# Side-chain replacements in a minibinder for a PII-like signaling protein

The starting design is a helical minibinder of 82 residues that lays its second helix against a PII-like signaling protein from Burkholderiales.

Target sequence: MSPVMNNTKWEELRLRMCGLGALSPQFRVRNLHSGYLSAWDGEWFHHFYGRHEEDEWVEISVTSAAQREAVLRVLRSVHVPGVTTGTGFKIFGYVPLGTHVGYL

Starting binder: SLREFLRRMSKEEAAEFLVGFREYFARQMRRLARMRRETLERLRRGEISREEARARLRDIRGRREDAVELLAEVIRVYLELQ

The predicted pose of the binder on its target:
């Protein structure tokens, strides 16, 4: 697995999600080593704090067009590697070696 | 860091961030209130034990206290940078 995010980008993402106020989305995190998938969580400031060395990917859920647009603007501003999903976005912390990664 | 994040902003951007953050805080406080109500309802229905309800309520209380301290810190840093 090859890292495609750094802690500076993760921290900026965290703070900008807090700045979305009522449009702040839920997220869940996949652990790189254990494969554990967290529950959906909205506590960006406290629960998305610190080290992201074990974060394989983070999924974001959006439930309205307004929320989707606001979240997408944040993701583009931070310039995160990721994809859209049926219900939101997925942001990669790591990808398999040799994998091409698109940016949102 | 929070301080460095806010320092990189213009005064207008920082003020807008604080408005958004206060709304984020209010949303989190409403979420914690819902969780508390749900915990008490599940206890009333017998779906969880008294011991489990107490543990959940302690966690919710701690998260509320942390959130209040967070808001105070964000406001403090914002004012220091003005």
């Amino acid at each position: 697995m090859s890292p495609v995010m750094n802690n500076t980008k993760w921290e900026e993402l965290r703070l900008r999600m807090c700045g979305l106020g009522a449009l702040s989305p839920q997220f869940r995190v996949r652990n790189l080593h254990s494969g554990y998938l967290s529950a959906w969580d909205g506590e960006w400031f406290h629960h998305f704090y610190g080290r992201h060395e074990e974060d394989e990917w983070v999924e974001i859920s959006v439930t309205s067009a307004a929320q989707r647009e606001a979240v997408l603007r944040v993701l583009r501003s931070v310039h995160v590697p990721g994809v859209t999903t049926g219900t939101g976005f997925k942001i990669f912390g790591y990808v398999p070696l040799g994998t091409h990664v698109g940016y949102l | 860091s929070l301080r460095e994040f806010l320092r990189r902003m213009s005064k207008e951007e920082a003020a807008e961030f604080l408005v958004g953050f206060r709304e984020y805080f209010a949303r989190q406080m409403r979420r914690l209130a819902r969780m508390r109500r749900e915990t008490l309802e599940r206890l009333r229905r017998g779906e969880i034990s008294r011991e489990e309800a107490r543990a959940r309520l302690r966690d919710i209380r701690g998260r509320r206290e942390d959130a209040v301290e967070l808001l105070a810190e964000v406001i403090r840093v914002y004012l220091e940078l003005q």

On that helix, F17 rests on target G19, F21 on target C18 and F45, and E23 on target G21 and A22. Binder G20, Y24, R27 and Q28 form hydrogen bonds to the target's backbone. From the other helices, binder F5 meets target L15 and R16, and binder L70 meets target F45.

All structures and outcomes here come from computation, and no affinity has been measured. Each variant is compared with its parent, the best design up to that point.

## Q28M

Does Q28M give the target a stronger partner than the parent? No, the prediction is an equivalent one. Q28, on the binder's second helix, hydrogen-bonds to the backbone of target G42, whereas methionine lies against target F45 and H46. The nonpolar contact may just offset the lost bond, and Q28 stays.

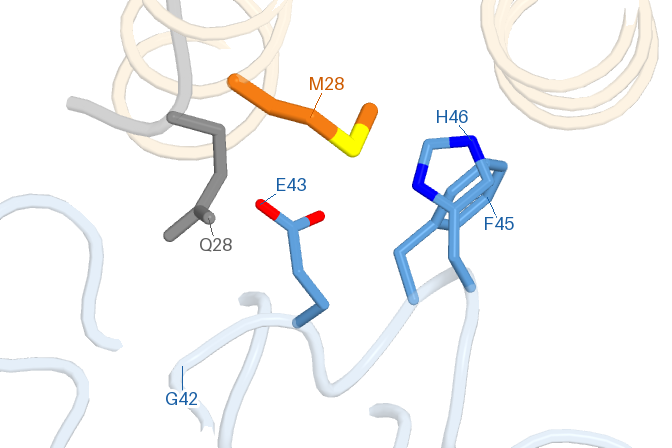
Q28M beside target G42, E43, F45 and H46, with the old side chain gray, the new one orange and target residues blue. Throughout, dashed lines are the polar contacts of just the one model drawn; some don't hold up in repeat predictions, and the text doesn't count them.

## Y24G

Will Y24G let the binder engage the target more strongly? No, far less strongly in the model. Binder Y24 nestles against target C18, G21 and S24 and hydrogen-bonds to the backbone of target W44 and F45. Glycine removes the whole side chain, probably leaving a gap, and the binder cannot be placed reliably.

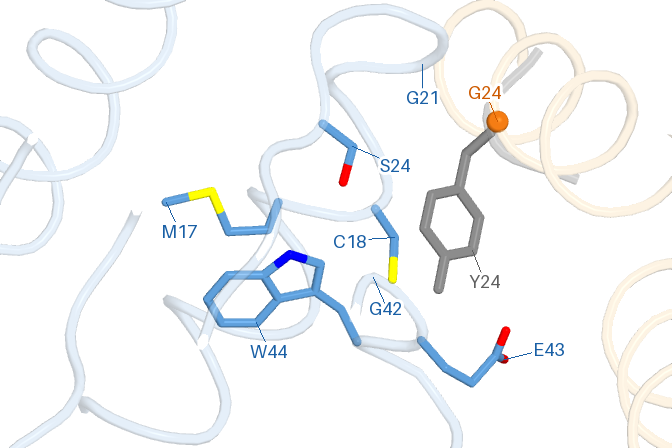
Y24G laid onto the parent's pose, with target C18, G21, S24 and W44.

## E23R

Does the E23R variant lose affinity for the target? Yes, predicted affinity falls. Binder E23 leans on the target loop at G21 and A22. Arginine is longer and reverses the charge, but its variant has no dependable pose to show which change matters.

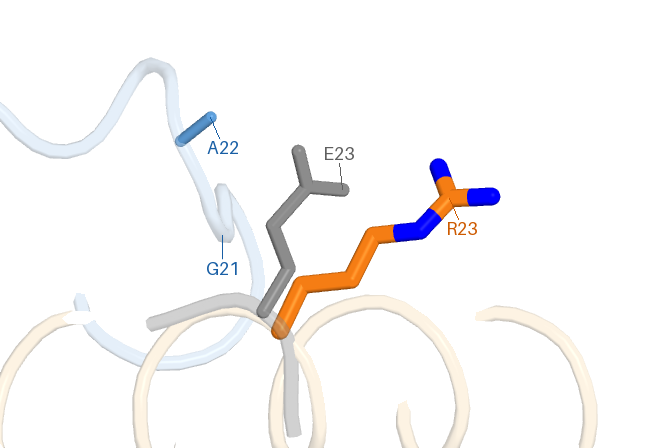
E23R next to target G21 and A22.

## G20A

Does G20A make a stronger partner for the target? No, it is computed to be about equal. The backbone hydrogen bond from binder G20 to target G21 gives way to alanine contact with target G19, while binder R31 gains a salt bridge to target D41. These changes may balance, and the parent keeps glycine.

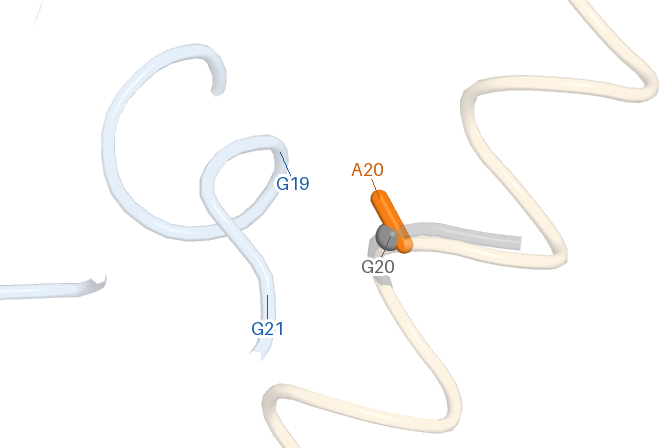
G20A with target G19 and G21.

## Y24L

Will Y24L strengthen the binder's hold? No, the predicted hold is much weaker. Leucine is hydrophobic, but it lacks the flat ring that meets target C18 and the reach to target W44 and F45. No trustworthy pose emerges, which suggests that hydrophobicity alone is insufficient here.

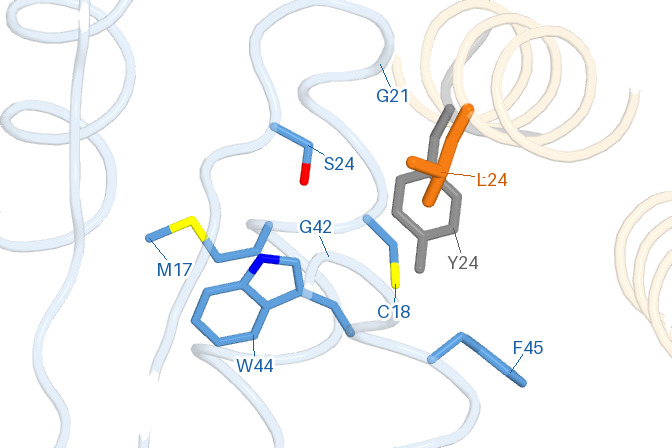
Y24L among target C18, S24, W44 and F45.

## R8K

Does R8K cost the binder affinity? No, predicted affinity is preserved. R8, on the binder's first helix, only grazes target E12, and lysine does likewise. Keeping the positive charge at so marginal a contact seems to change little, and R8 remains.

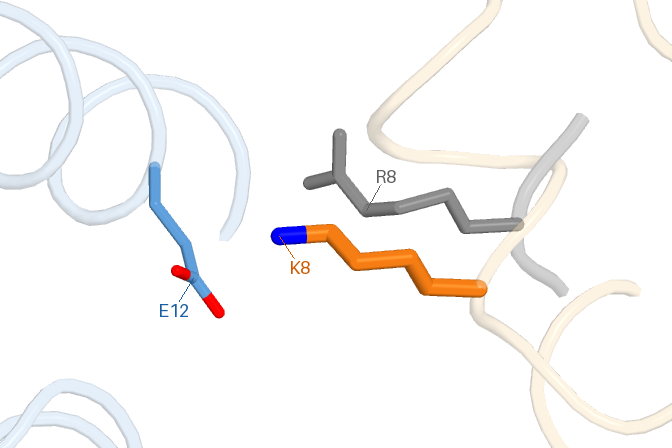
R8K near target E12.

## Y24W

Does Y24W offer the target a stronger partner? No, a far weaker one is predicted. Tryptophan is aromatic too, yet the binder's placement becomes uncertain. Its fused rings may be too bulky for the space tyrosine occupies beside target C18, G21 and S24.

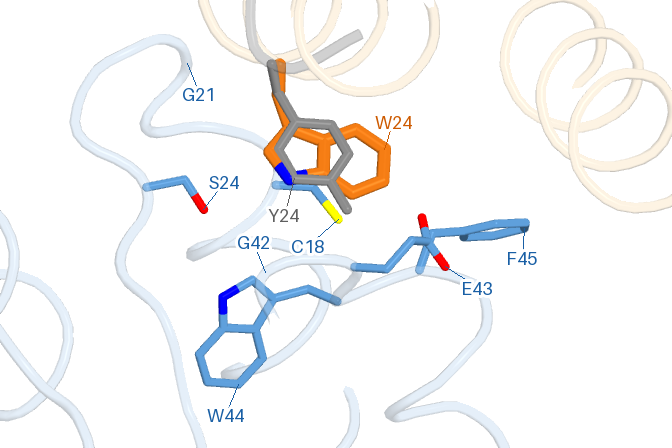
Y24W with target C18, G21, S24, W44 and F45.

## L70F

Will L70F let the binder engage more strongly? Yes, more strongly, according to the model. L70, on the binder's third helix, touches target F45. Phenylalanine keeps that contact and also reaches target L15, while binder Y24 gains contact with target W44. The larger ring plausibly covers this hydrophobic surface more fully, and L70F is carried into the new parent.

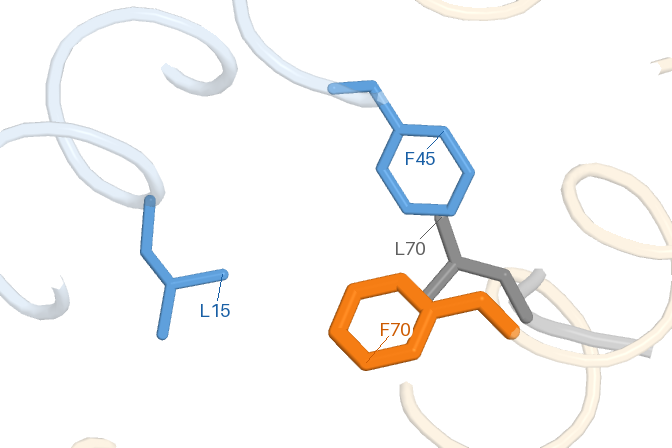
L70F with target L15 and F45, the old binder laid onto the new pose.

## Y24M

Does the Y24M variant lose affinity? Yes, the computed loss is large. In the new parent, Y24 sits against target C18, S24, W44 and F45 and bonds to the backbone of target G42, W44 and F45. Methionine yields no reliable pose, perhaps because a flexible chain cannot fill this site as a rigid ring does.

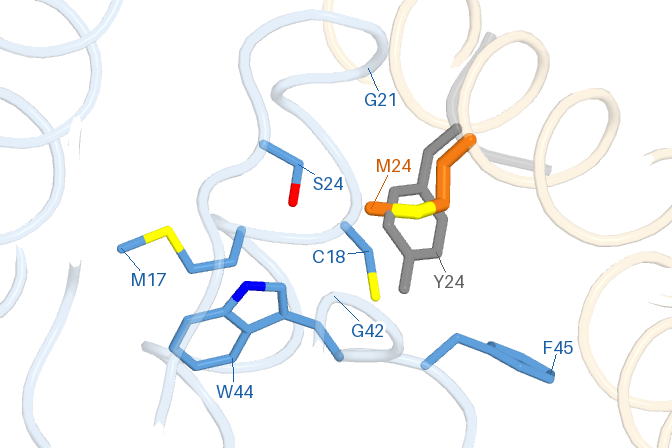
Y24M amid target C18, S24, G42, W44 and F45.

## Y24R

Is Y24R a stronger partner than the parent? No, it is predicted to be far weaker. The binder adopts a different pose, in which arginine forms a salt bridge with target E43 and rests on target H46. That charge pairing apparently cannot make up for leaving tyrosine's site beside target C18 and F45.

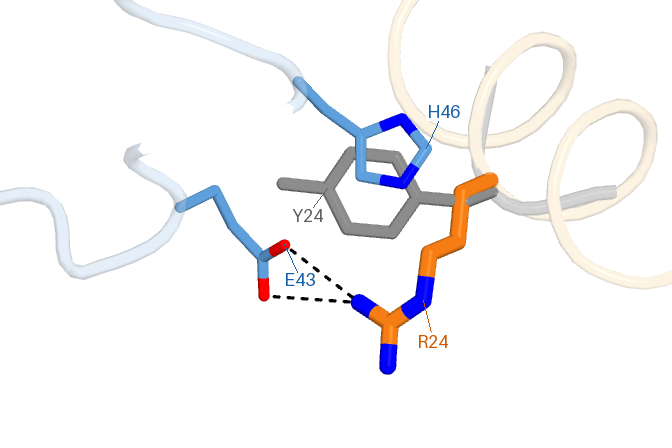
Y24R with target E43 and H46, the old binder laid onto the new pose.

## G20T

Will G20T tighten engagement with the target? No, modelled engagement is much weaker. Binder G20 comes close enough to target G21 for their backbones to hydrogen-bond, and with threonine no convincing pose is found. Since alanine is tolerated in the earlier parent, the branched side chain may simply need too much room.

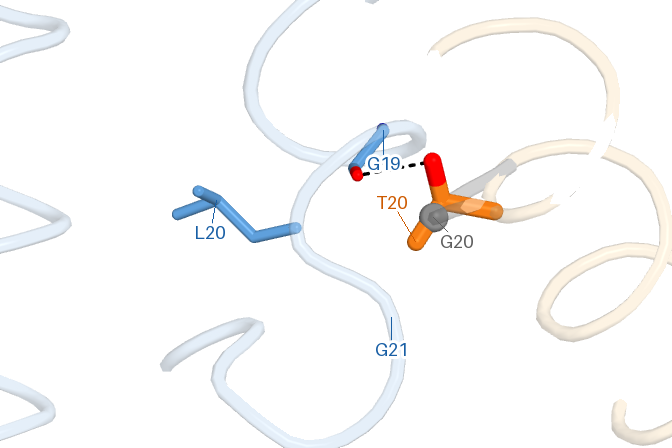
G20T beside target G19, L20 and G21.

## Y24S

Does Y24S give up affinity? Yes, predicted affinity is lost. In place of tyrosine's contacts, the binder's serine touches target C18 and hydrogen-bonds to the backbone of target C18 and G21. Binder F21 also gains contact with target F45, and binder F70 with target R14. These additions may explain why the loss is milder than with methionine or arginine.

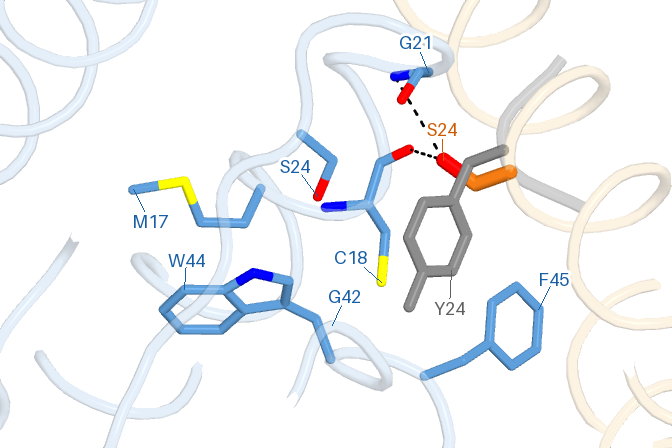
Y24S with target C18, G21, W44 and F45.

## Y24F

Does Y24F give the target a stronger partner? No, an equivalent one is expected. Phenylalanine lacks tyrosine's hydroxyl and loses the hydrogen bonds to the target backbone, but still fits against target C18, S24 and W44. This suggests that the ring supplies most of the position's value. The parent retains Y24.

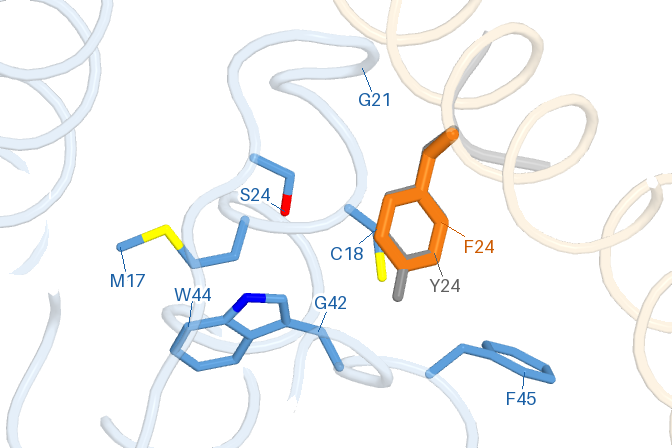
Y24F among target C18, S24, W44 and F45.

## A67T

Will A67T help the binder engage more strongly? No, it is predicted to engage less strongly. A67, on the binder's third helix, sits against target F45, whereas threonine only brushes target F45 and H46. A larger, partly polar side chain probably spoils the close fit of alanine's methyl group.

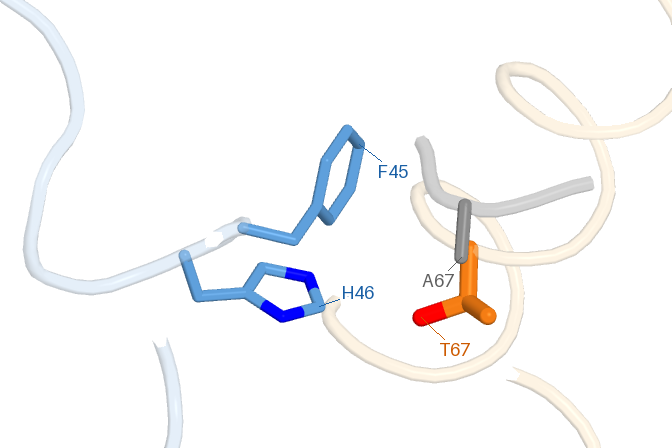
A67T facing target F45 and H46.

## Q28M with F70 present

Does Q28M lose affinity in this parent? No, it gains a great deal of predicted affinity. Binder Q28 now only skims target G42 and E43, while methionine again settles on target F45 and H46.

The same replacement is neutral in the starting design, and the two parents differ only by L70F. One reading is that glutamine no longer has a hydrogen bond to forfeit; another is that binder M28 and F70 cooperate around target F45. Q28M joins L70F in the parent.

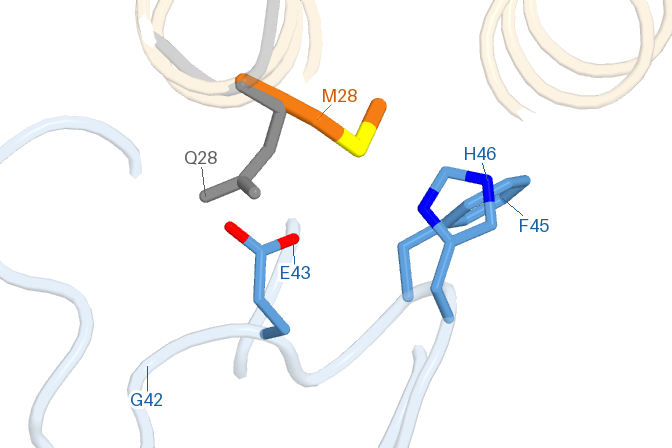
Q28M with target G42, E43, F45 and H46.

## G62F

Does G62F make a stronger partner than the parent? Yes, a stronger one is computed. At this position on the binder's third helix, neither glycine nor phenylalanine touches the target consistently, so the contacts do not explain the gain. G62F is carried forward as well.

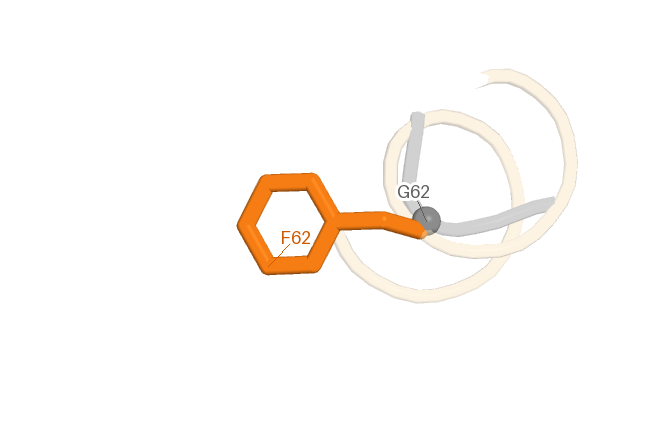
G62F, with no target residue close enough to be drawn.

## Y24L with M28, F62 and F70 present

Will Y24L let this parent engage more strongly? No, far less strongly in the prediction. Of tyrosine's contacts, leucine keeps only target C18. Binder E23 gains a hydrogen bond to the backbone of target A22, but binder G20 loses its bond to target G21, and binder R27 loses contact with target A22. The improvements elsewhere evidently do not substitute for the ring.

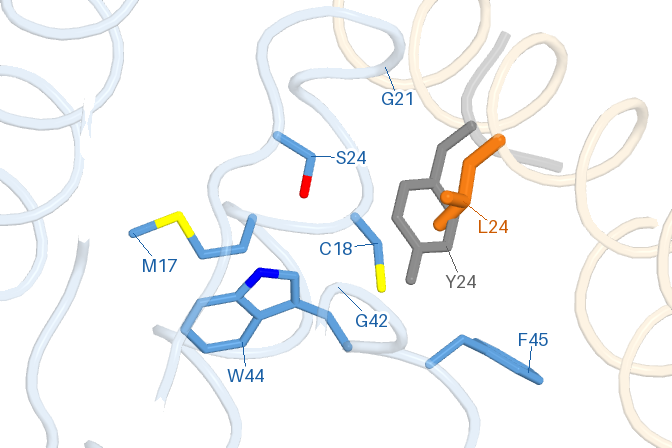
Y24L beside target C18, G21, S24, W44 and F45.

## The resulting design

The best design is Q28M/G62F/L70F, which has a confidently modelled interface and is predicted to bind far better than the start.

Final binder: SLREFLRRMSKEEAAEFLVGFREYFARMMRRLARMRRETLERLRRGEISREEARARLRDIRFRREDAVEFLAEVIRVYLELQ

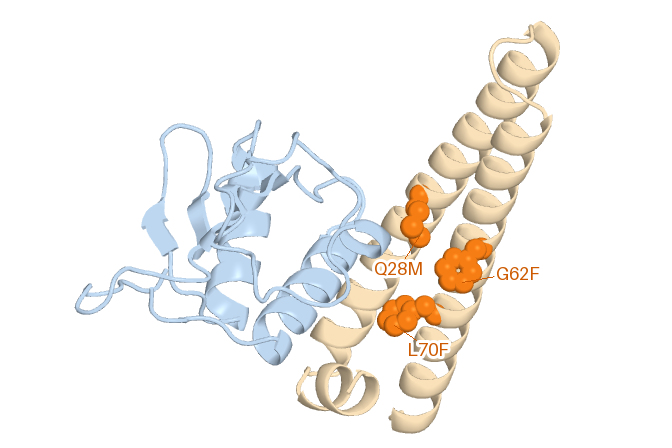
The whole final complex, with the target pale blue, the binder pale orange and the Q28M/G62F/L70F side chains as orange spheres.

## What this target wants from a binder

The predictions favor a six-membered aromatic ring at binder position 24, against target C18 and S24. Tyrosine and phenylalanine serve about equally. Serine does worse, and glycine, leucine, methionine, arginine and tryptophan do far worse.

They also favor nonpolar cover for target F45, supplied by binder F21, M28, A67 and F70. Phenylalanine at 70 extends that cover to target L15, and methionine at 28, which helps once F70 is present, extends it to target H46. Phenylalanine at binder position 62 is favored too, for unclear reasons.

In the final model, binder R8 and R31 form salt bridges with target E12 and E43 respectively, though no variant establishes their worth. Where the chains approach closely, the predictions prefer small binder residues: glycine, or perhaps alanine, at 20 and alanine at 67. They disfavor threonine at either position and arginine in place of binder E23.